Mutating a nanobody against the ribosomal processing cysteine protease Prp

The target was Prp from an Oscillospiraceae bacterium: MITAVFYKKGSDFSGFRVSGHAGYDDHGFDIVCASVSSAVELTADLITDSFKFKAETEVADNAVTLKIAEISEENQKTASKIIEGLKVHLDFLGKSFERTIKTKISEV

The starting nanobody, numbered sequentially along its chain, was: QVQLQESGGGLVQAGGSLRLSCAASGSGISSLRYGWYRQAPGKQREFVAISGVFYDSYAGSVKGRFTISRDNAKNTVYLQMNSLEPEDTAVYYCNVRRLAIDYWGQGTQVTVSA

This is the structural model for those sequences.
Amino acid sequence: MITAVFYKKGSDFSGFRVSGHAGYDDHGFDIVCASVSSAVELTADLITDSFKFKAETEVADNAVTLKIAEISEENQKTASKIIEGLKVHLDFLGKSFERTIKTKISEV
Amino acid sequence: QVQLQESGGGLVQAGGSLRLSCAASGSGISSLRYGWYRQAPGKQREFVAISGVFYDSYAGSVKGRFTISRDNAKNTVYLQMNSLEPEDTAVYYCNVRRLAIDYWGQGTQVTVSA
């Protein structure tokens, strides 16, 4: 099971933590794990490289955390929409591959 | 900017083993995805292995013989090369890719003698 926790501050998403393993297929051939990795990599790259928003990132074994640092209110709204896009995508992927992905929101 | 430094190359007899290391440094470094590529004399650079957060993938020619691994605390990726063959002789490059930008190391020479 991959668990994706989305941090929310008021109405804005401020970060996420994606961790675990989908358990859909054998290790190294799990298309759900590959799909989640690609989506998380794209989202992080958009935030840190394309938009150059300040963010703290942490990578551990089978886990990645990204938290938006202090940025302008306008940029916070943009980052929030990018992170929301990841959540919507993972929700859809979890419907296609039952019991592989769980998403939840954590108020911070 | 991401800076990559490979090490661990050398001369080894066929059937032998080597372990390559690549240390990443720099601001905003991504430990999300590391890659190993290689280039033999007169050939194009070819894919060897990728380590993502949730998956690893290998070129067919090295699957079962090579293992990619990572130490996220040290921002370091490794390539364990077992059962080496003369056809594995090449300069091995470490790679980090962010969006459309590739960051490359200087390469480390691996020579496998018959």

All structures and binding outcomes here are predictions from modelled interfaces, not measurements.

1. The first design put tyrosine in place of Ser30 in CDR1 and phenylalanine in place of Ala100 in CDR3, and was predicted to strengthen binding. Neither original residue had held a steady contact. Tyr30 hydrogen-bonded to target Thr48 and lay against Thr57 and Val59, while Phe100 reached target Asp49 and Ser50. The rings probably covered surface that the small side chains could not reach, although their contributions were not separated. This design replaced the starting nanobody as the reference, the best so far, on which subsequent mutations were made.

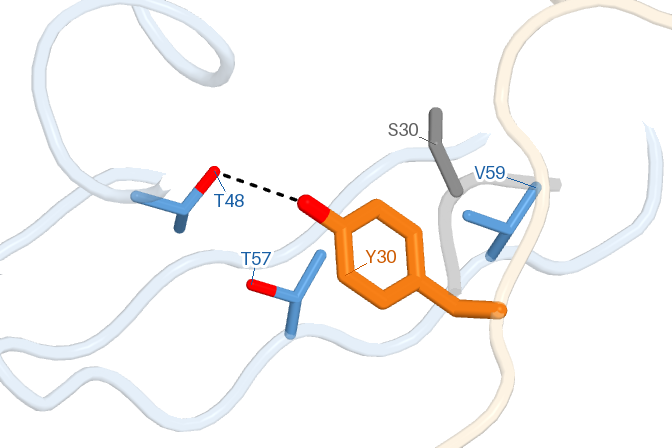
Tyrosine in place of Ser30 near target Thr48, Thr57 and Val59, with the old side chain gray, the new one orange and target residues blue. Each close-up shows one of several predicted models, with close polar atoms joined by dashes; the text goes by what most predictions agree on, which may be fewer bonds.

2. With tyrosine in place of Arg33 in CDR1 and threonine in place of Phe54 in CDR2, predicted affinity fell sharply. No reliable bound arrangement emerged. In the reference, Arg33 formed salt bridges with target Glu41 and Asp45, and Phe54 nestled among target Val18, Ser19, Cys33, Val36, Ser37, Asn62 and Ala63. Losing either the charge or the large nonpolar ring could have been responsible.

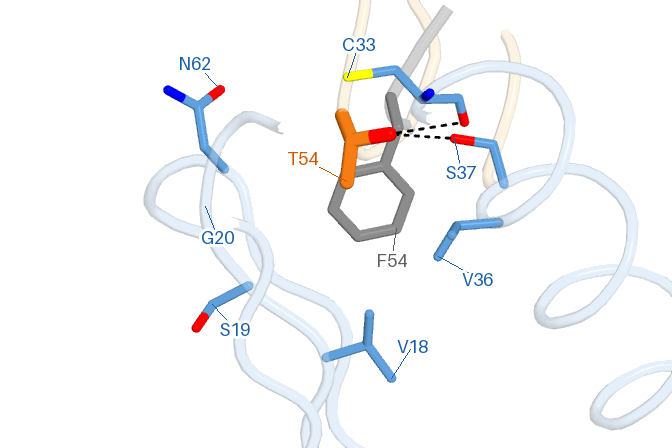
Threonine in place of Phe54, with target Val18, Cys33, Val36 and Ser37.

3. Glutamine in place of Tyr30 and glycine in place of Leu32 gave a far poorer predicted binder, which could not be placed on the target with confidence. The mutations removed both the ring beside target Thr57 and Val59 and the leucine side chain touching target Glu41 and Val64. Together they probably stripped CDR1 of too much nonpolar contact.

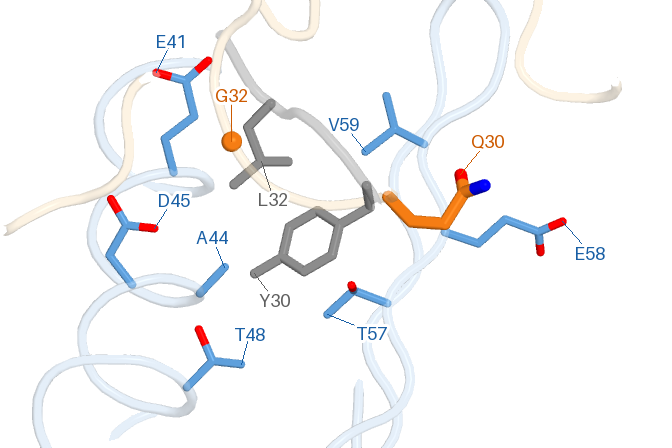
Glutamine in place of Tyr30 and glycine in place of Leu32, with target Glu41, Thr48, Thr57 and Val59.

4. Valine in place of Ser31 and asparagine in place of Phe54 were predicted to weaken binding greatly. Position 31 only grazed target Val59 with either side chain. Asn54 made backbone-directed hydrogen bonds to target Gly20 and Ala22 and stayed in touch with Cys33 and Ser37, but lost the ring's other neighbours, including target Val18 and Val36. New polar bonds apparently made a poor substitute for filling this largely nonpolar pocket.

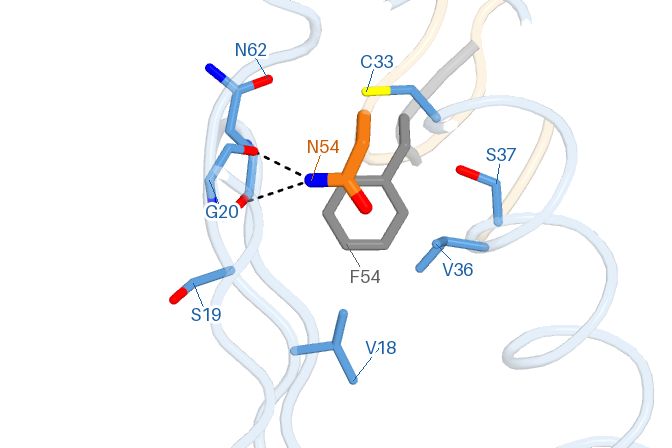
Asparagine in place of Phe54, with target Val18, Gly20, Cys33 and Ser37.

5. Predicted affinity dropped steeply with glutamate in place of Gly52 in CDR2 and alanine in place of Arg98 in CDR3, and the modelled complex was too uncertain to interpret. Gly52 had sat at the edge of contact with target Ser37 and Glu41, so glutamate may have brought like charges together. Alanine also removed the salt bridge from Arg98 to target Asp49. Both mutations made the binder more negative opposite an acidic surface.

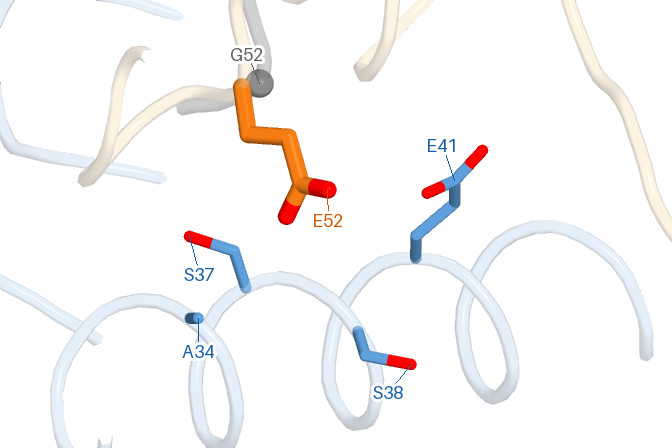
Glutamate in place of Gly52, with target Ser37, Ser38 and Glu41.

6. Isoleucine in place of Ser31, made alone, gave a better predicted binder. Like the serine, it merely brushed target Val59, so the contacts did not explain the gain. Ile31 was carried forward in the new reference.

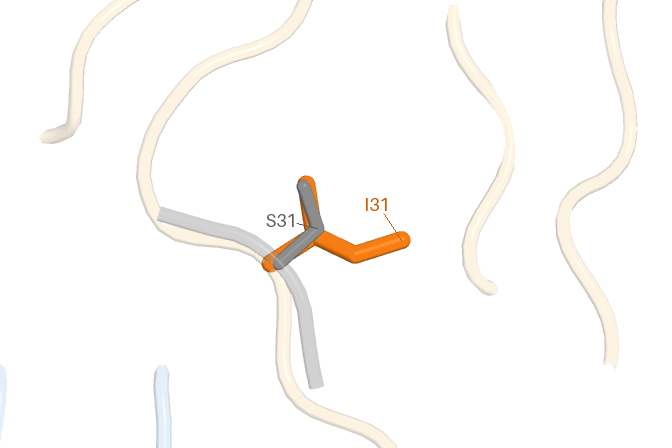
Isoleucine in place of Ser31, with no target residue close enough to be drawn.

7. The design with leucine in place of Phe54 and tyrosine in place of Arg98 was a much poorer predicted binder and had no dependable position on the target. Leucine kept the nonpolar character of position 54 but lacked the ring's size and flat shape, while tyrosine could not form a salt bridge with target Asp49. Either loss might have accounted for the result.

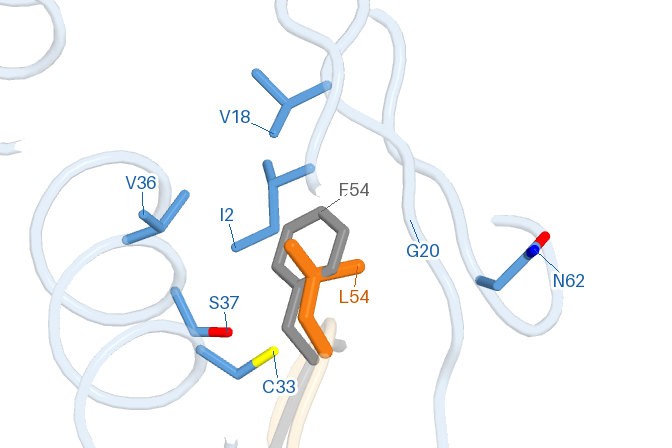
Leucine in place of Phe54, with target Val18, Cys33, Val36 and Asn62.

8. Phenylalanine in place of Leu32, combined with tyrosine in place of Phe54, was predicted to weaken binding. Phe32 kept the contacts with target Glu41 and Val64 and added Ala44, Thr57 and Val59. Tyr54 hydrogen-bonded to the backbone of target Val18 and Val64, but lost Ser19, Ala63 and the bond from its own backbone to Ser37. The extra bulk may have disturbed a close fit at either site, despite the new contacts.

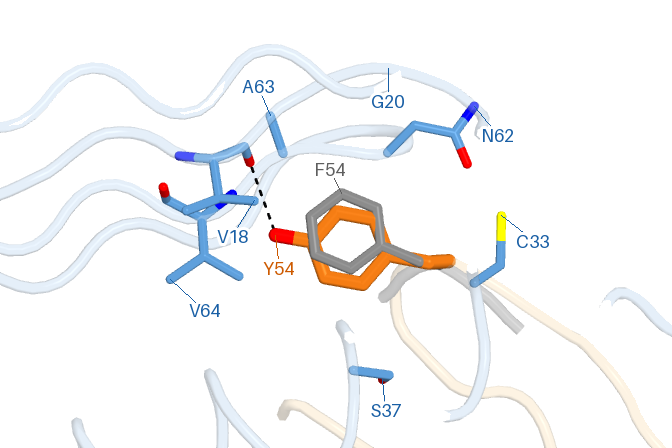
Tyrosine in place of Phe54, with target Val18, Ser37, Ala63 and Val64.

9. Phenylalanine in place of Tyr55 in CDR2 and lysine in place of Arg98 left predicted affinity about the same. Phe55 stayed against target Cys33 and Ala34 but lost Phe29 and Asp30. Lys98 preserved the salt bridge to target Asp49 and added one to Asp45. Unless opposing effects cancelled, the hydroxyl at 55 was dispensable and either positive side chain could serve at 98. The reference was retained.

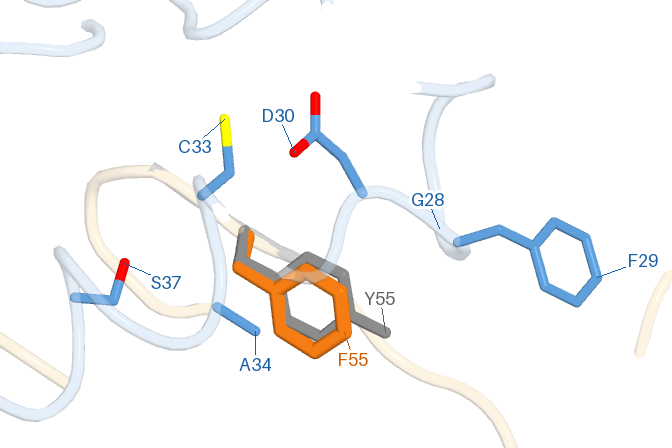
Phenylalanine in place of Tyr55, with target Phe29, Asp30, Cys33 and Ala34.

10. Predicted affinity rose with leucine in place of Gly52 and glycine in place of Leu99 in CDR3. Leu52 rested against target Ser37, which the glycine had scarcely reached. Position 99 gave up its side-chain contact with target Asp45, and its backbone hydrogen bond moved from Asp49 to Asp45. Binder Tyr30 also gained a hydrogen bond to the backbone of target Ala44, and binder Leu32 reached target Val59. Added packing in CDR2 or a more flexible CDR3 could have helped, and both mutations entered the reference.

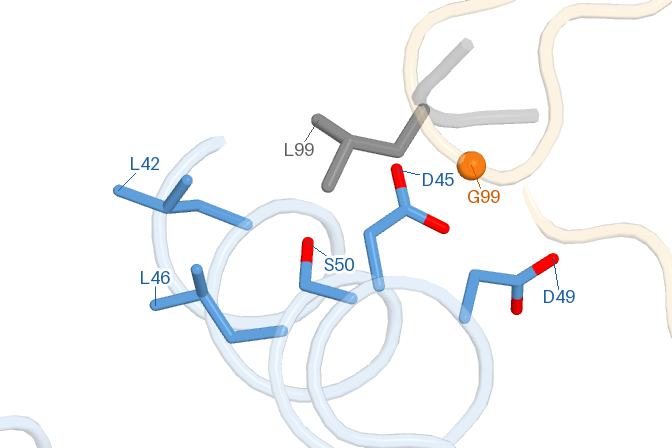
Glycine in place of Leu99, with target Leu42, Asp45, Leu46 and Asp49.

11. Threonine in place of Arg33 and phenylalanine in place of Arg98 produced a poorer predicted binder. Thr33 hydrogen-bonded to target Glu41, which the arginine had lain against. Phe98 lost the salt bridge to target Asp49 and found no lasting contact of its own. Removing positive charge beside these acidic residues was a plausible cause, though the two sites were not distinguished.

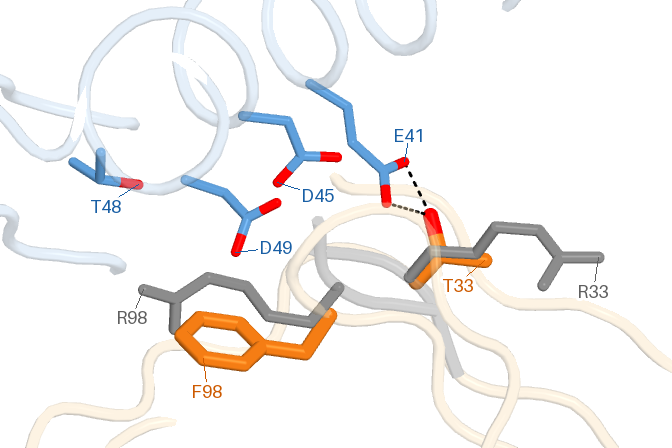
Phenylalanine in place of Arg98 and threonine in place of Arg33, with target Glu41, Asp45 and Asp49.

12. With phenylalanine in place of Leu32 and histidine in place of Gly99, predicted affinity fell. Phe32 added target Ala44 to the leucine's contacts, while binder Tyr30 lost its hold on that residue and its packing against target Thr48. His99 touched target Asp49 but lacked the glycine's backbone hydrogen bond to Asp45. The new ring at 32 may have crowded Tyr30, or the histidine may have unsettled CDR3.

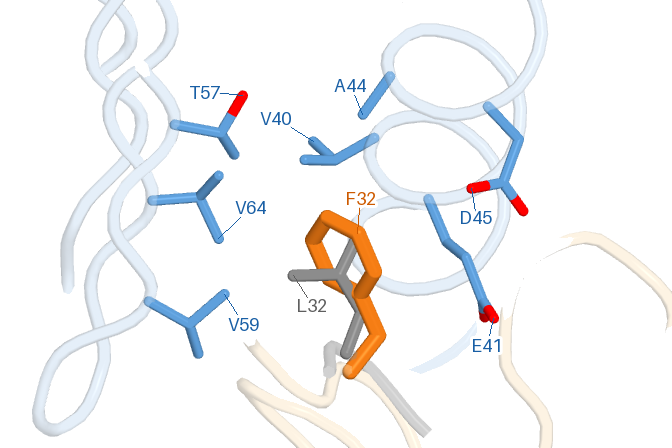
Phenylalanine in place of Leu32, with target Glu41, Ala44, Val59 and Val64.

13. Serine in place of Tyr30 and methionine in place of Tyr55 were predicted to weaken binding. Ser30 hydrogen-bonded to the backbone of target Thr57 but no longer reached Ala44, Thr48 or Val59. Met55 kept the tyrosine's contacts with target Asp30, Cys33 and Ala34. The shortened side chain at 30 was therefore the likelier cause.

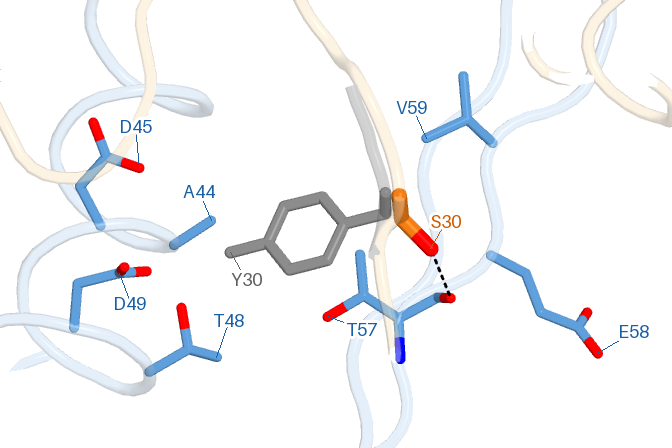
Serine in place of Tyr30, with target Ala44, Thr48, Thr57 and Val59.

14. The design carrying methionine in place of Phe54 and lysine in place of Phe100 was a poorer predicted binder. Met54 reached target Ile2 and kept its backbone bond to Ser37, but lost Cys33, Val36 and Ala63. Phe100 had by now settled against target Leu42, Asp45 and Leu46, whereas Lys100 made no stable contact. Flexible chains seemed to cover these surfaces less well than the rings.

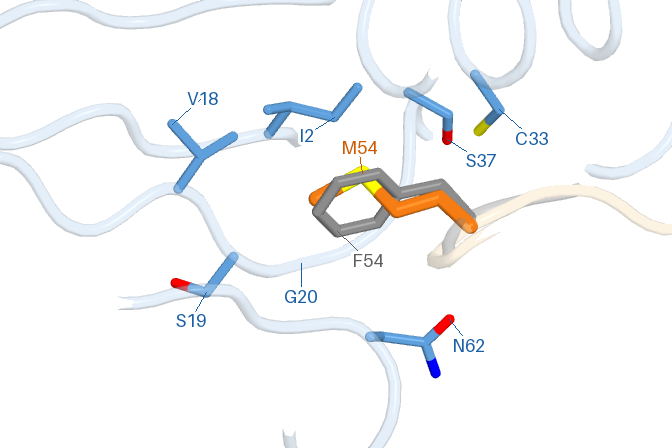
Methionine in place of Phe54, with target Ile2, Val18, Cys33 and Ser37.

15. Phenylalanine in place of Tyr30, the only mutation in this design, lowered predicted affinity. The ring stayed against target Ala44, Thr57 and Val59 and gained Val64, but the hydrogen bonds to Thr48 and the Ala44 backbone disappeared. New bonds from binder Arg98 to target Asp45 and Thr48 did not compensate. Because the side chains differed only by a hydroxyl, the comparison showed that this group contributed in the model, most likely through its hydrogen bonds.

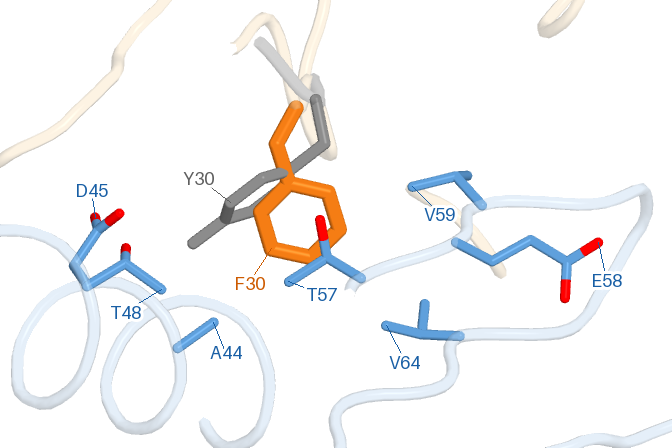
Phenylalanine in place of Tyr30, with target Ala44, Thr48, Thr57 and Val59.

16. Glutamate in place of Arg98 and valine in place of Phe100 were predicted to weaken binding severely. Glu98 put a negative charge close to target Asp49, where there had been a salt bridge. Val100 bonded to Asp49 through its backbone but lost target Leu42, Asp45 and Leu46, and binder Gly99 lost its bond to Asp45. Charge repulsion and lost nonpolar contact probably both contributed.

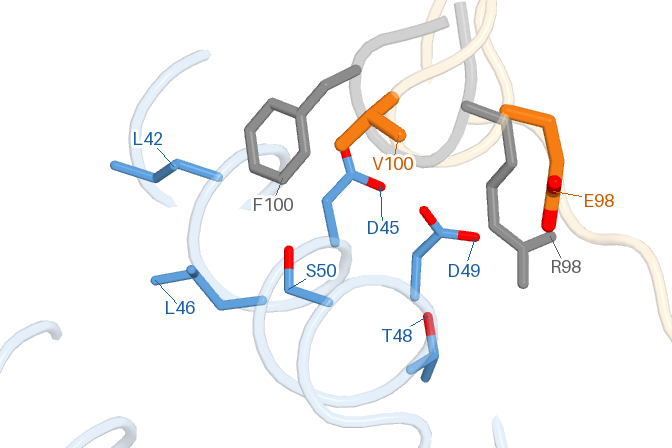
Valine in place of Phe100 and glutamate in place of Arg98, with target Leu42, Asp45, Leu46 and Asp49.

17. Predicted affinity declined with histidine in place of Tyr55 and arginine in place of Phe100. His55 preserved the contacts with target Asp30, Cys33 and Ala34, but Arg100, like the earlier lysine, found no steady partner. This suggested that position 100 needed to cover target Leu42 and Leu46, and that nearby aspartates were not enough to make a positive charge useful there.

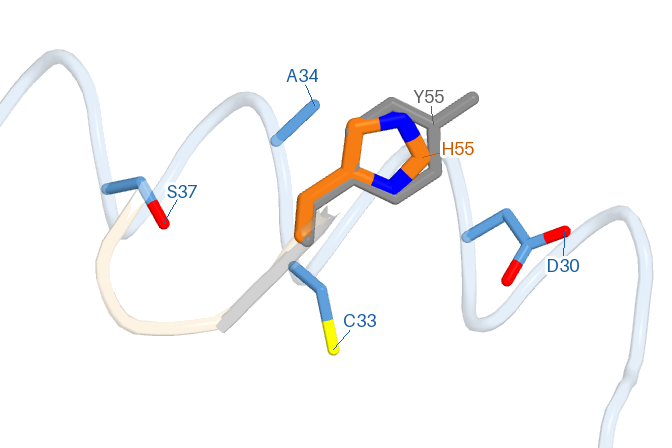
Histidine in place of Tyr55, with target Asp30, Cys33 and Ala34.

18. Lysine in place of Tyr55 made little difference to predicted affinity. Lys55 kept contact with target Asp30 and Cys33, lost Ala34 and formed a salt bridge to Asp30. The charge pair may have offset the lost ring, indicating a tolerant position. The mutation was not carried forward.

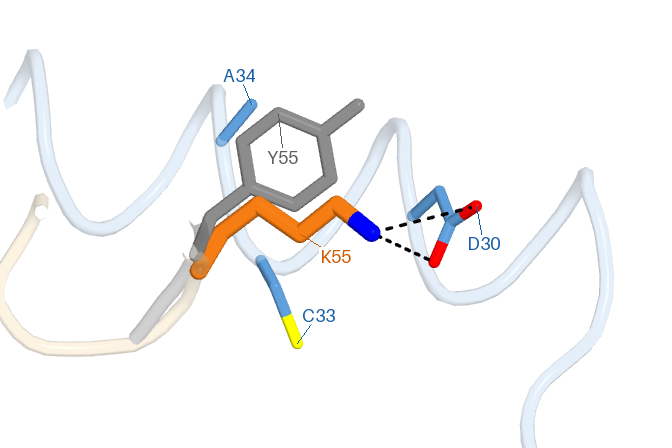
Lysine in place of Tyr55, with target Asp30, Cys33 and Ala34.

The best overall was design 10, a far better predicted binder than the start, with a confidently modelled interface. It carried the mutations to Tyr30, Ile31, Leu52, Gly99 and Phe100: QVQLQESGGGLVQAGGSLRLSCAASGSGIYILRYGWYRQAPGKQREFVAISLVFYDSYAGSVKGRFTISRDNAKNTVYLQMNSLEPEDTAVYYCNVRRGFIDYWGQGTQVTVSA

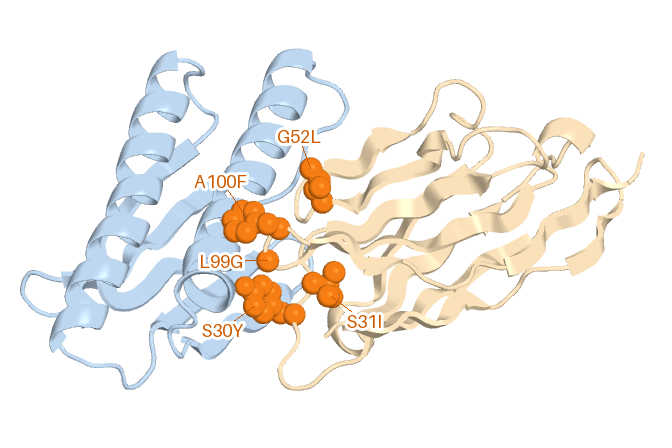
The whole final complex, with the target pale blue, the binder pale orange and the side chains that differ from the start as orange spheres.

The predictions favored a binder that combined aromatic packing with well-placed polar groups. Binder position 30 called for tyrosine, whose ring lay against target Thr57 and Val59 while it hydrogen-bonded to Thr48 and the Ala44 backbone. Phenylalanine was favored at 54, in the pocket around target Val18, Cys33 and Val36, and at 100, over target Leu42 and Leu46. Every design that replaced either phenylalanine lost predicted affinity, although each also carried a second mutation.

Binder position 98 suited a positive side chain, arginine or lysine, facing target Asp49. The predictions also supported keeping binder Arg33 beside target Glu41 and binder Leu32 against target Val59 and Val64. Leu52 and Gly99 were favored as a pair, Ile31 helped for reasons the contacts did not reveal, and position 55 accepted varied chemistry.

The modelled results argued against acidic residues facing target Glu41 or Asp49, charged residues at binder position 100, small or polar residues at 54, and either removing or enlarging the side chain at 32. Added contacts or hydrogen bonds were no guarantee of higher predicted affinity when they came at the expense of an existing fit.